Reading side chains in a minibinder against an acylphosphatase

The target is an acylphosphatase from unclassified Candidatus Omnitrophota: MRCLHIYFSGRVQGVGFRYTSRYLASKYNLSGWVKNLPDGRVELLIQGEEKVIEDFLRDLNEEFKGYIMDTQIENVSIDKSLNGFYIKF

The starting design is a minibinder of 93 residues: MSKEEKRLRKAIRRIARLLKGRSKEAKQFLKRLRRLVERGELRRAKLLIIAFFFHARERGEKPSPSGKGKEPFDPSVGALSAREFREILEDVR

A model of the two together, with the target as the first chain:
């Protein structure tokens, strides 16, 4: 069980990134949220089993290959209050 | 043009009607959908459409026809019936 805090840079807003993240997270039964930042980045929190998170990230990166220019990943503490995956505004 | 491509173009036209006059982000989203199909990236286009409707369905919010005071691209403001949702998904399968 891990929780990752991720920042995506590139052409990641206005391209369906948040919608695809939510769909994939729901498919894999992962918890967290995704948010557009004012600076043009996308912020993602994803929590679940490490292998499942890896599968989620692989699929997300494949779908947005050529759009993501940089990805910053940080391990953070597990948040037991997370329930499901949603888009934050 | 393949049957799959024809179905995706039909789905994109229906999505465009739902998003008409909404925002710059909605226009950019539609531009990406069209570009994916033009480049033959039909799997990516299909997934993007499915994700869009999954998001709209999962919000559980009533559509707001005005779209006033909402995020510039808010799929929950589309008055998509359960039948229309089902028909679009069948077109992209």
């Amino acid at each position: 069980m891990r929780c990752l805090h991720i920042y995506f840079s590139g052409r990641v807003q206005g391209v369906g990134f948040r919608y695809t993240s939510r769909y994939l997270a729901s498919k894999y039964n992962l918890s967290g949220w995704v948010k557009n930042l004012p600076d043009g980045r996308v912020e993602l929190l994803i929590q679940g089993e490490e292998k499942v998170i890896e599968d989620f990230l692989r699929d997300l990166n494949e779908e947005f290959k050529g759009y993501i220019m940089d990805t910053q990943i940080e391990n953070v503490s597990i948040d037991k209050s997370l329930n499901g995956f949603y888009i934050k505004f | 043009m393949s049957k799959e491509e024809k179905r995706l173009r039909k789905a994109i036209r229906r999505i465009a009607r739902l998003l008409k006059g909404r925002s710059k982000e909605a226009k950019q989203f539609l531009k990406r959908l069209r570009r994916l199909v033009e480049r033959g990236e039909l799997r990516r286009a299909k997934l993007l459409i499915i994700a869009f409707f999954f998001h709209a369905r999962e919000r559980g919010e009533k559509p707001s026809p005005s779209g006033k005071g909402k995020e510039p691209f808010d799929p929950s403001v589309g008055a998509l019936s359960a039948r229309e949702f089902r028909e679009i998904l069948e077109d992209v399968r």

The site on the target includes the Gly14–Val15–Gly16 loop, a helix bearing Tyr19, Arg22 and Tyr23, the stretch from Glu62 to Tyr67, and the C-terminal residues. The binder meets it mainly with its second and third helices. All structures and binding effects described here come from calculation, and none has been measured.

Each step makes one or two swaps in the binder and is compared with the parent sequence, the best design up to that point. Only a step that improves on the parent is carried forward.

Problem: What does Gln28Ser, which shortens a polar side chain in helix 2, do to predicted affinity?

Solution: Predicted affinity increases, and Ser28 is kept. The glutamine only grazes target Gln13 and Gly14, whereas serine sits against Gly14 and hydrogen-bonds to its backbone. A short hydroxyl side chain probably suits the accessible backbone of a glycine. Elsewhere, binder Phe29 gains contact with target Tyr19, and binder Arg44 forms a salt bridge with target Glu62.

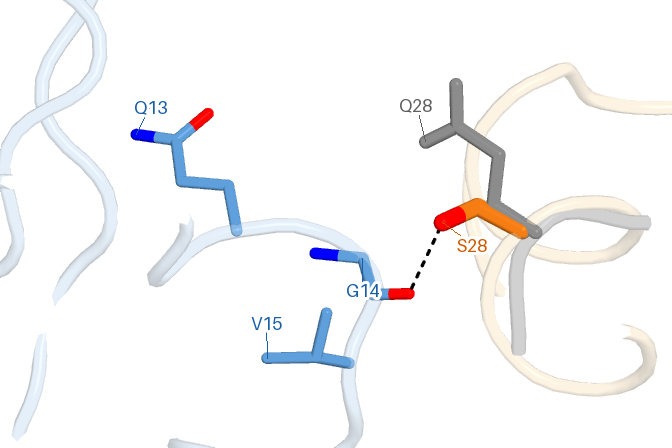
Gln28Ser is shown with the old side chain gray, the new one orange, and target Gln13, Gly14 and Val15 blue. The close-ups each come from a single predicted structure, whose polar contacts are dashed; the discussion ignores those that don't recur across predictions.

Problem: Ile50Val removes one carbon from a side chain in helix 3. How does it fare?

Solution: The variant is predicted to bind worse. Both residues rest against target Tyr23, so the contacts show no clear cause, though isoleucine may cover the ring better.

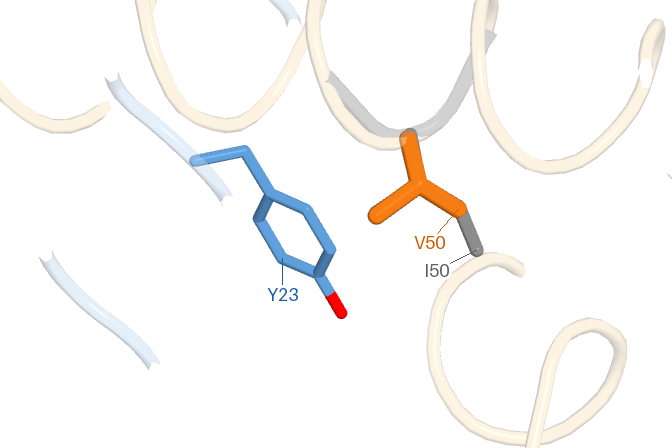
Ile50Val appears beside target Tyr23.

Problem: How does Arg32His, in helix 2, compare with the parent sequence?

Solution: It scores above the parent and is carried forward. Histidine keeps contact with target Val15 and Tyr67, but gives up Phe64 and the arginine's hydrogen bonds to the Val15 and Glu63 backbones. Binder Arg44 trades target Glu62 for the backbone of Lys65, and binder Leu47 regains target Tyr23. Perhaps the compact ring lets the surrounding interface settle better.

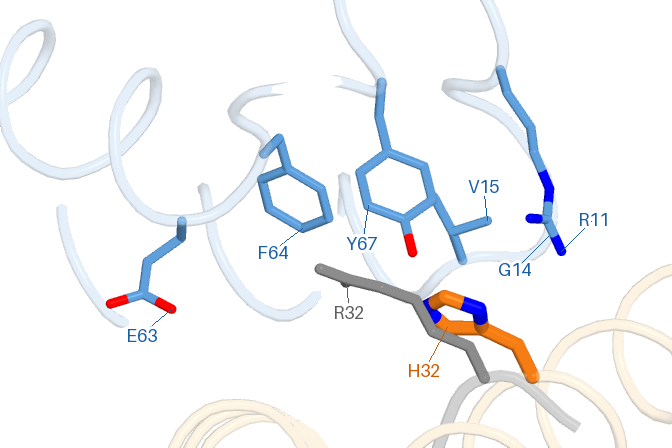
Arg32His is drawn among target Arg11, Gly14, Val15, Glu63, Phe64 and Tyr67.

Problem: Leu36Ser + Phe52Tyr puts a hydroxyl into each of helices 2 and 3. What follows?

Solution: Predicted affinity decreases sharply. Ser36 loses the leucine's faint touch on target Tyr67. Tyr52 meets target Tyr19 as phenylalanine does, but binder Ala51 loses target Tyr23. Either the missing leucine bulk or the added ring hydroxyl could be responsible.

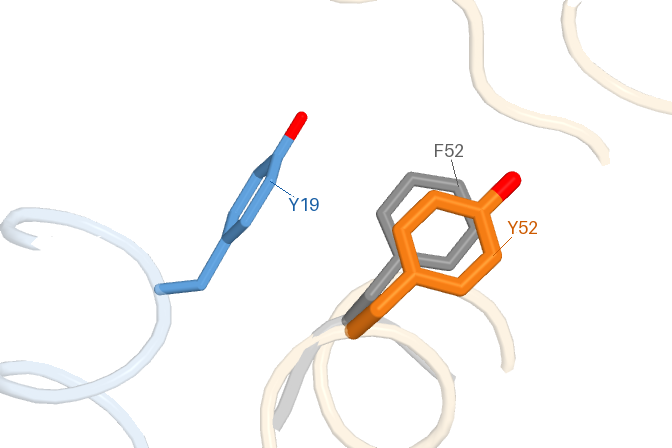
Phe52Tyr is shown next to target Tyr19.

Problem: What happens when Arg44Glu reverses a charge in helix 3?

Solution: The swap is computed to be strongly unfavorable. Arg44 hydrogen-bonds to the backbone of target Lys65, while the variant cannot be placed reliably on the target. Glutamate cannot donate that bond and is plausibly repelled by target Glu62 and Glu63.

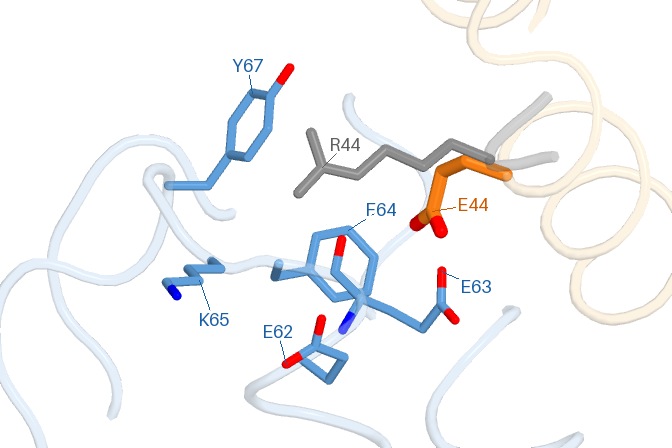
Arg44Glu is laid onto the parent's pose near target Glu62, Glu63, Phe64, Lys65 and Tyr67.

Problem: His32Trp + Ile50Gln enlarges a ring in helix 2 and makes a helix 3 position polar. Where does it rank?

Solution: It scores far below the parent. His32 normally touches target Val15 and Tyr67, and binder Ile50 touches target Tyr23, but the variant yields no dependable arrangement to compare. Crowding by tryptophan and lost hydrophobic contact are both possible.

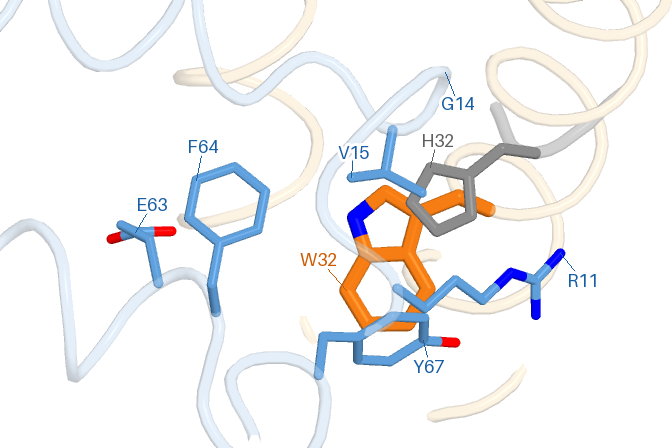
His32Trp appears with target Arg11, Gly14, Val15, Glu63, Phe64 and Tyr67.

Problem: What comes of Phe29Tyr + Phe54Lys, in helices 2 and 3?

Solution: The design is predicted to bind much worse. Phe29 lies against target Val15, Gly16 and Tyr19 and shares a backbone hydrogen bond with Gly14, whereas tyrosine merely brushes the two glycines. Binder Phe54 spans target Arg22, Tyr23 and Ser26, of which lysine keeps only Tyr23. Both positions lose contacts, so neither can take the blame alone.

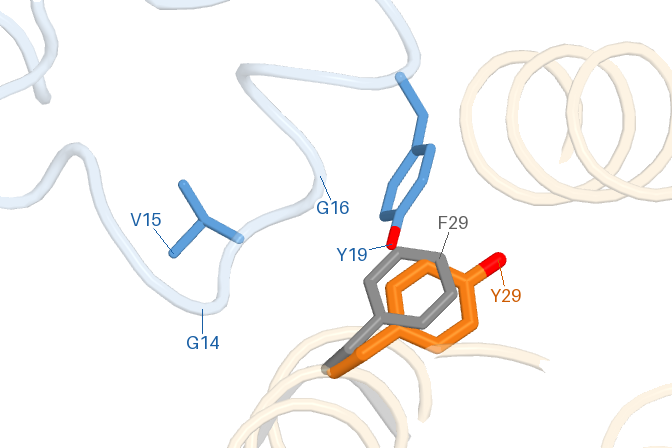
Phe29Tyr is drawn with target Gly14, Val15, Gly16 and Tyr19.

Problem: Leu19Trp + Asp74Tyr places aromatic rings at two loop positions. What is the effect?

Solution: The pair is disfavored by the calculation. Binder Trp19 loses the leucine's light touch on target Tyr19, and binder Tyr74 only skims target Phe89, where aspartate makes firmer contact. Neither large ring appears to find a surface to settle on.

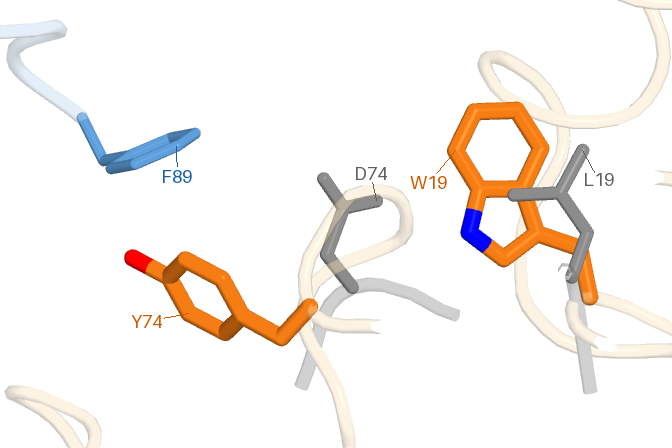
Leu19Trp + Asp74Tyr is shown with target Phe89, the old binder laid onto the new pose.

Problem: How does Glu71Val, which removes a charge from a loop, turn out?

Solution: Predicted affinity is about unchanged, so the parent stays. Valine loses the glutamate's contact with target Phe89, suggesting that this contact contributes little.

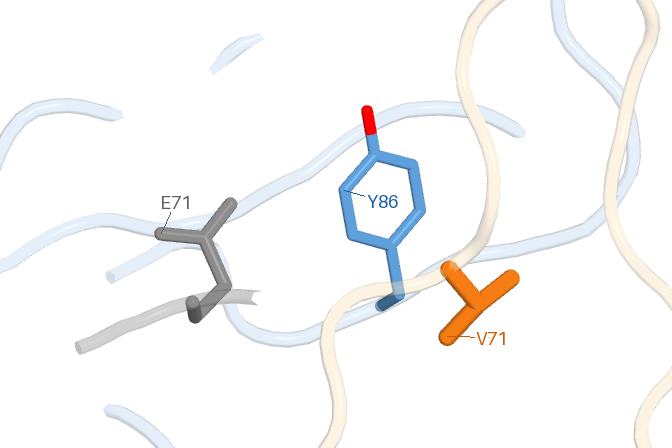
Glu71Val appears near target Tyr86, with the old binder superposed on the new pose.

Problem: Phe29Leu replaces a helix 2 ring with a branched hydrophobic side chain. What is the result?

Solution: Predicted affinity decreases. Leucine only just reaches target Gly14, Val15, Gly16 and Tyr19, and the backbone hydrogen bond to Gly14 disappears, as does a hydrogen bond from binder Glu25 to target Asn36. The phenyl ring seems to hold this part of the helix in place against the target loop.

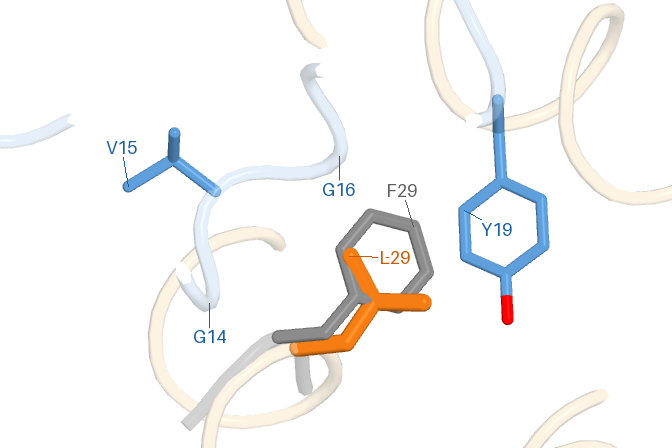
Phe29Leu is shown with target Gly14, Val15, Gly16 and Tyr19.

Problem: What does the calculation make of Phe52Ile, in helix 3?

Solution: It is heavily disfavored. Isoleucine loses the phenylalanine's contact with target Tyr19, and binder Phe29 loses that tyrosine too. New contacts from binder Phe73 to target Tyr19, and from binder Arg44 to the backbone of target Glu62, do not compensate. Binder Phe29 and Phe52 probably work together as an aromatic cluster around the tyrosine.

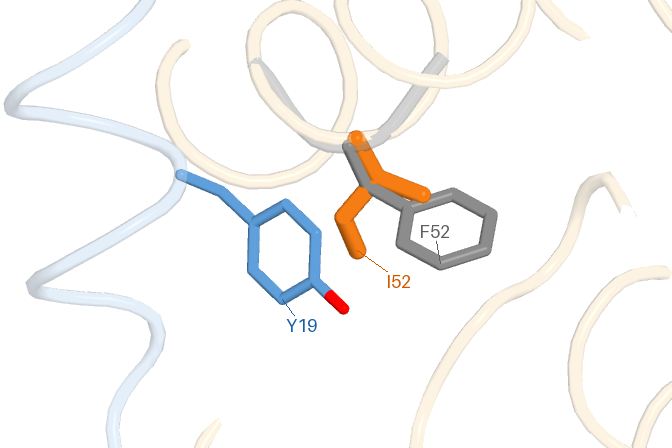
Phe52Ile is drawn beside target Tyr19.

Problem: Where does Leu19Ile + Glu71Leu, with both swaps in loops, stand against the parent?

Solution: It scores about level and is not kept. Binder Ile19 loses a marginal contact with target Tyr19, while binder Leu71 leaves target Phe89 and grazes Arg22. Both positions appear tolerant of aliphatic side chains.

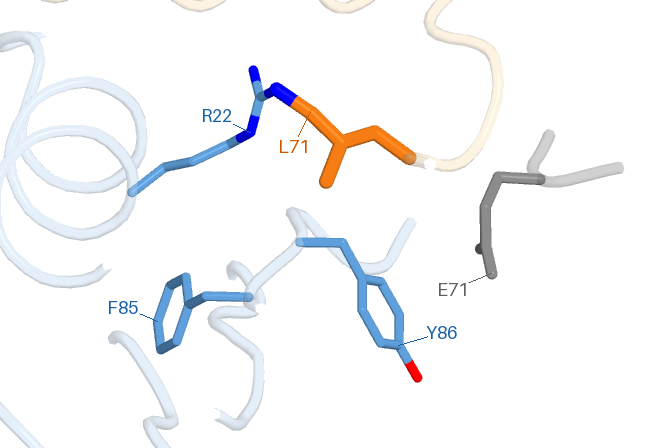
Glu71Leu appears with target Arg22, Phe85 and Tyr86, the old binder laid onto the new pose.

Problem: Glu58Gln + Arg59Gln neutralizes adjacent, opposite charges in helix 3. How does it fare?

Solution: The variant is predicted to bind better and becomes the parent sequence. Gln58 still leans on target Arg22 but gives up the glutamate's salt bridge, and binder position 59 has no lasting target contact before or after. The contacts do not explain the gain, and neither swap is tested alone.

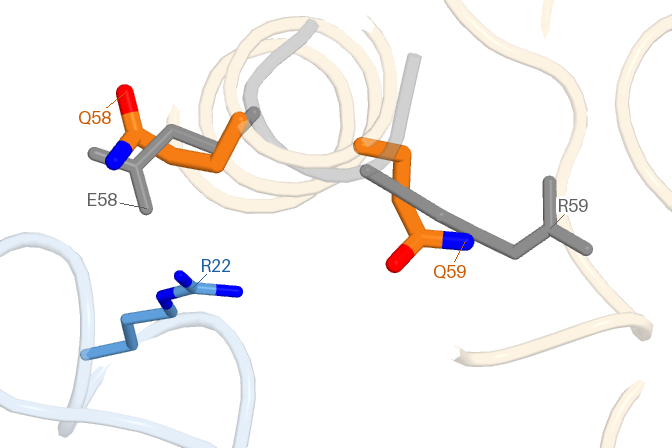
Glu58Gln + Arg59Gln is shown with target Arg22.

Problem: What is the effect of Phe54Leu, a smaller hydrophobic residue in helix 3?

Solution: It is computed to be unfavorable. Leucine keeps target Tyr23 but loses Arg22 and Ser26. Binder Leu47 picks up target Thr20, and binder Gln58 hydrogen-bonds to target Arg22, yet these apparently cannot replace a ring broad enough to span a turn of the target helix.

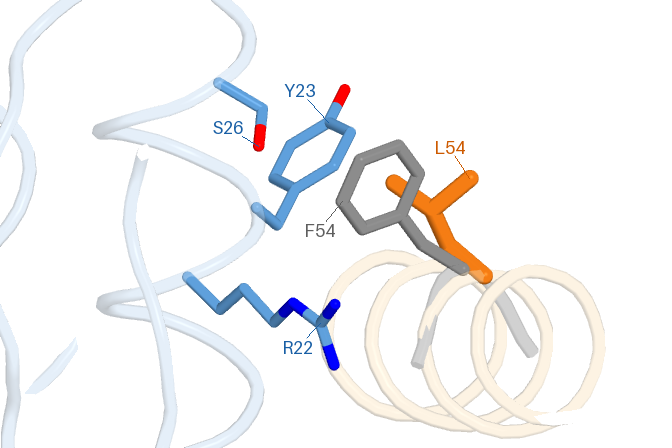
Phe54Leu is drawn with target Arg22, Tyr23 and Ser26.

Problem: Leu48Ser + Lys70Pro shrinks a helix 3 side chain and puts proline in a loop. What happens?

Solution: Predicted affinity hardly moves, and the parent is retained. Leu48 rests on target Gly16, whereas serine lightly touches Thr20. Binder Ala51 gains contact with that threonine, which may offset the loss. Binder position 70 has no regular target partner in either form.

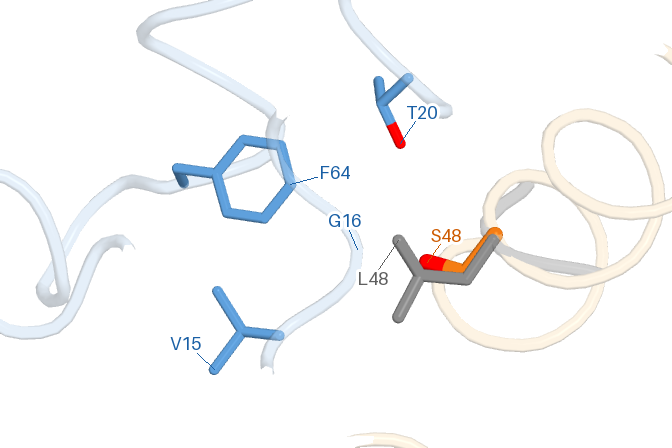
Leu48Ser appears among target Val15, Gly16, Thr20 and Phe64.

Problem: How does Phe73Tyr, adding a hydroxyl to a ring in a loop, compare?

Solution: The calculation has no real preference, so Phe73 stays. Either ring makes only glancing contact with target Phe89, which probably leaves the hydroxyl little to do.

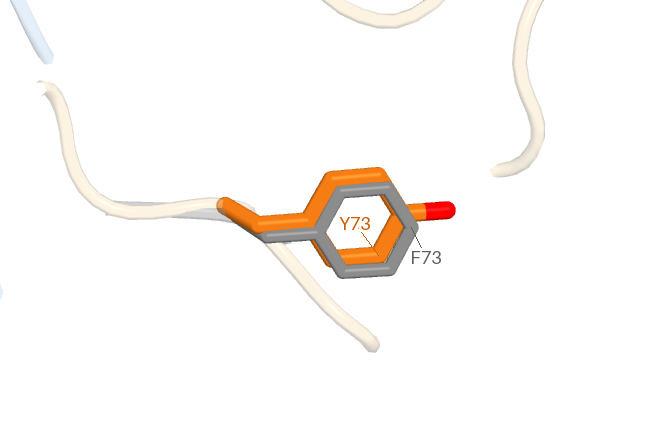
Phe73Tyr is shown with no target residue close enough to draw.

Problem: Lys62Ile turns a charged loop residue hydrophobic. What follows?

Solution: The swap is computed to be roughly neutral and is not adopted. Neither side chain engages the target consistently.

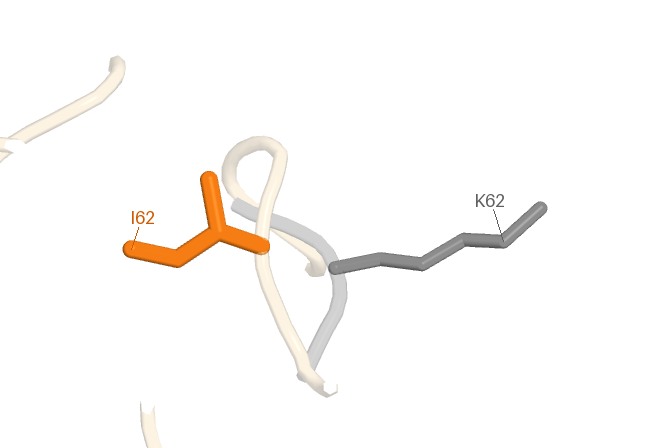
Lys62Ile appears without any target residue in drawing range.

Problem: What does Lys20Asp, a charge reversal in a loop, do?

Solution: The variant is predicted to bind about as well as the parent, which stands. Neither residue holds a contact with the target, so the sign of this charge likely matters little.

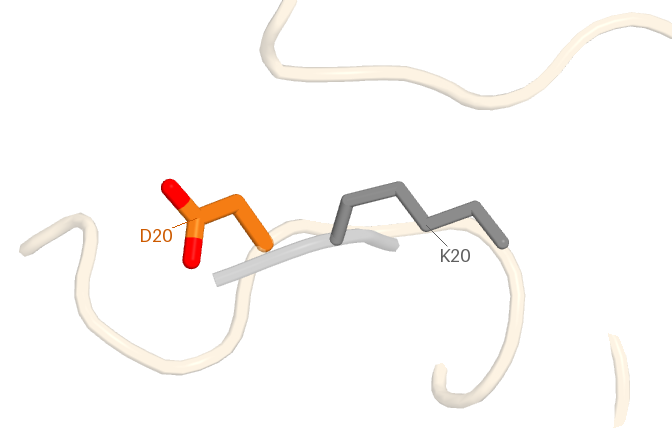
Lys20Asp is drawn with no target residue nearby.

The best design carries Gln28Ser + Arg32His + Glu58Gln + Arg59Gln. It is predicted to bind far better than the start, and its interface is modelled with confidence.

Its sequence is: MSKEEKRLRKAIRRIARLLKGRSKEAKSFLKHLRRLVERGELRRAKLLIIAFFFHARQQGEKPSPSGKGKEPFDPSVGALSAREFREILEDVR

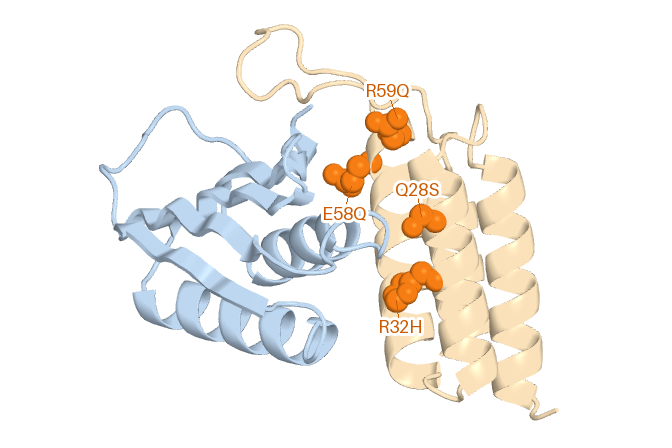
The whole final complex shows the target in pale blue, the binder in pale orange, and the side chains that differ from the start as orange spheres.

Along the target's Gly14–Gly16 loop, the predictions favor a close fit from binder helix 2: a small hydrogen-bonding serine at 28, phenylalanine at 29, and a compact histidine at 32 against target Val15 and Tyr67. Along the target helix they favor hydrophobic side chains with enough reach, with binder Phe29 and Phe52 on target Tyr19, binder Ile50 on target Tyr23, and binder Phe54 across target Arg22, Tyr23 and Ser26.

Near the target's acidic Glu62 and Glu63, the favored design presents positive charge. Binder Arg43 forms a salt bridge with target Glu63, though no step tests it, and binder Arg44 hydrogen-bonds to the backbones of target Glu63 and Lys65. Glutamines at binder positions 58 and 59 are favored as a pair. The binder's loops are mostly tolerant, although its Glu71 pairs with target Arg22 in the final model, a contact that the earlier swaps there do not test.

The predictions argue against trading the rings at binder positions 29, 52 and 54 for aliphatic side chains, shortening Ile50, or placing an acid at 44. Added aromatic bulk also calls for caution: tyrosine at 29, 52 or 74 and tryptophan at 19 or 32 all occur in disfavored designs, though always alongside a second swap.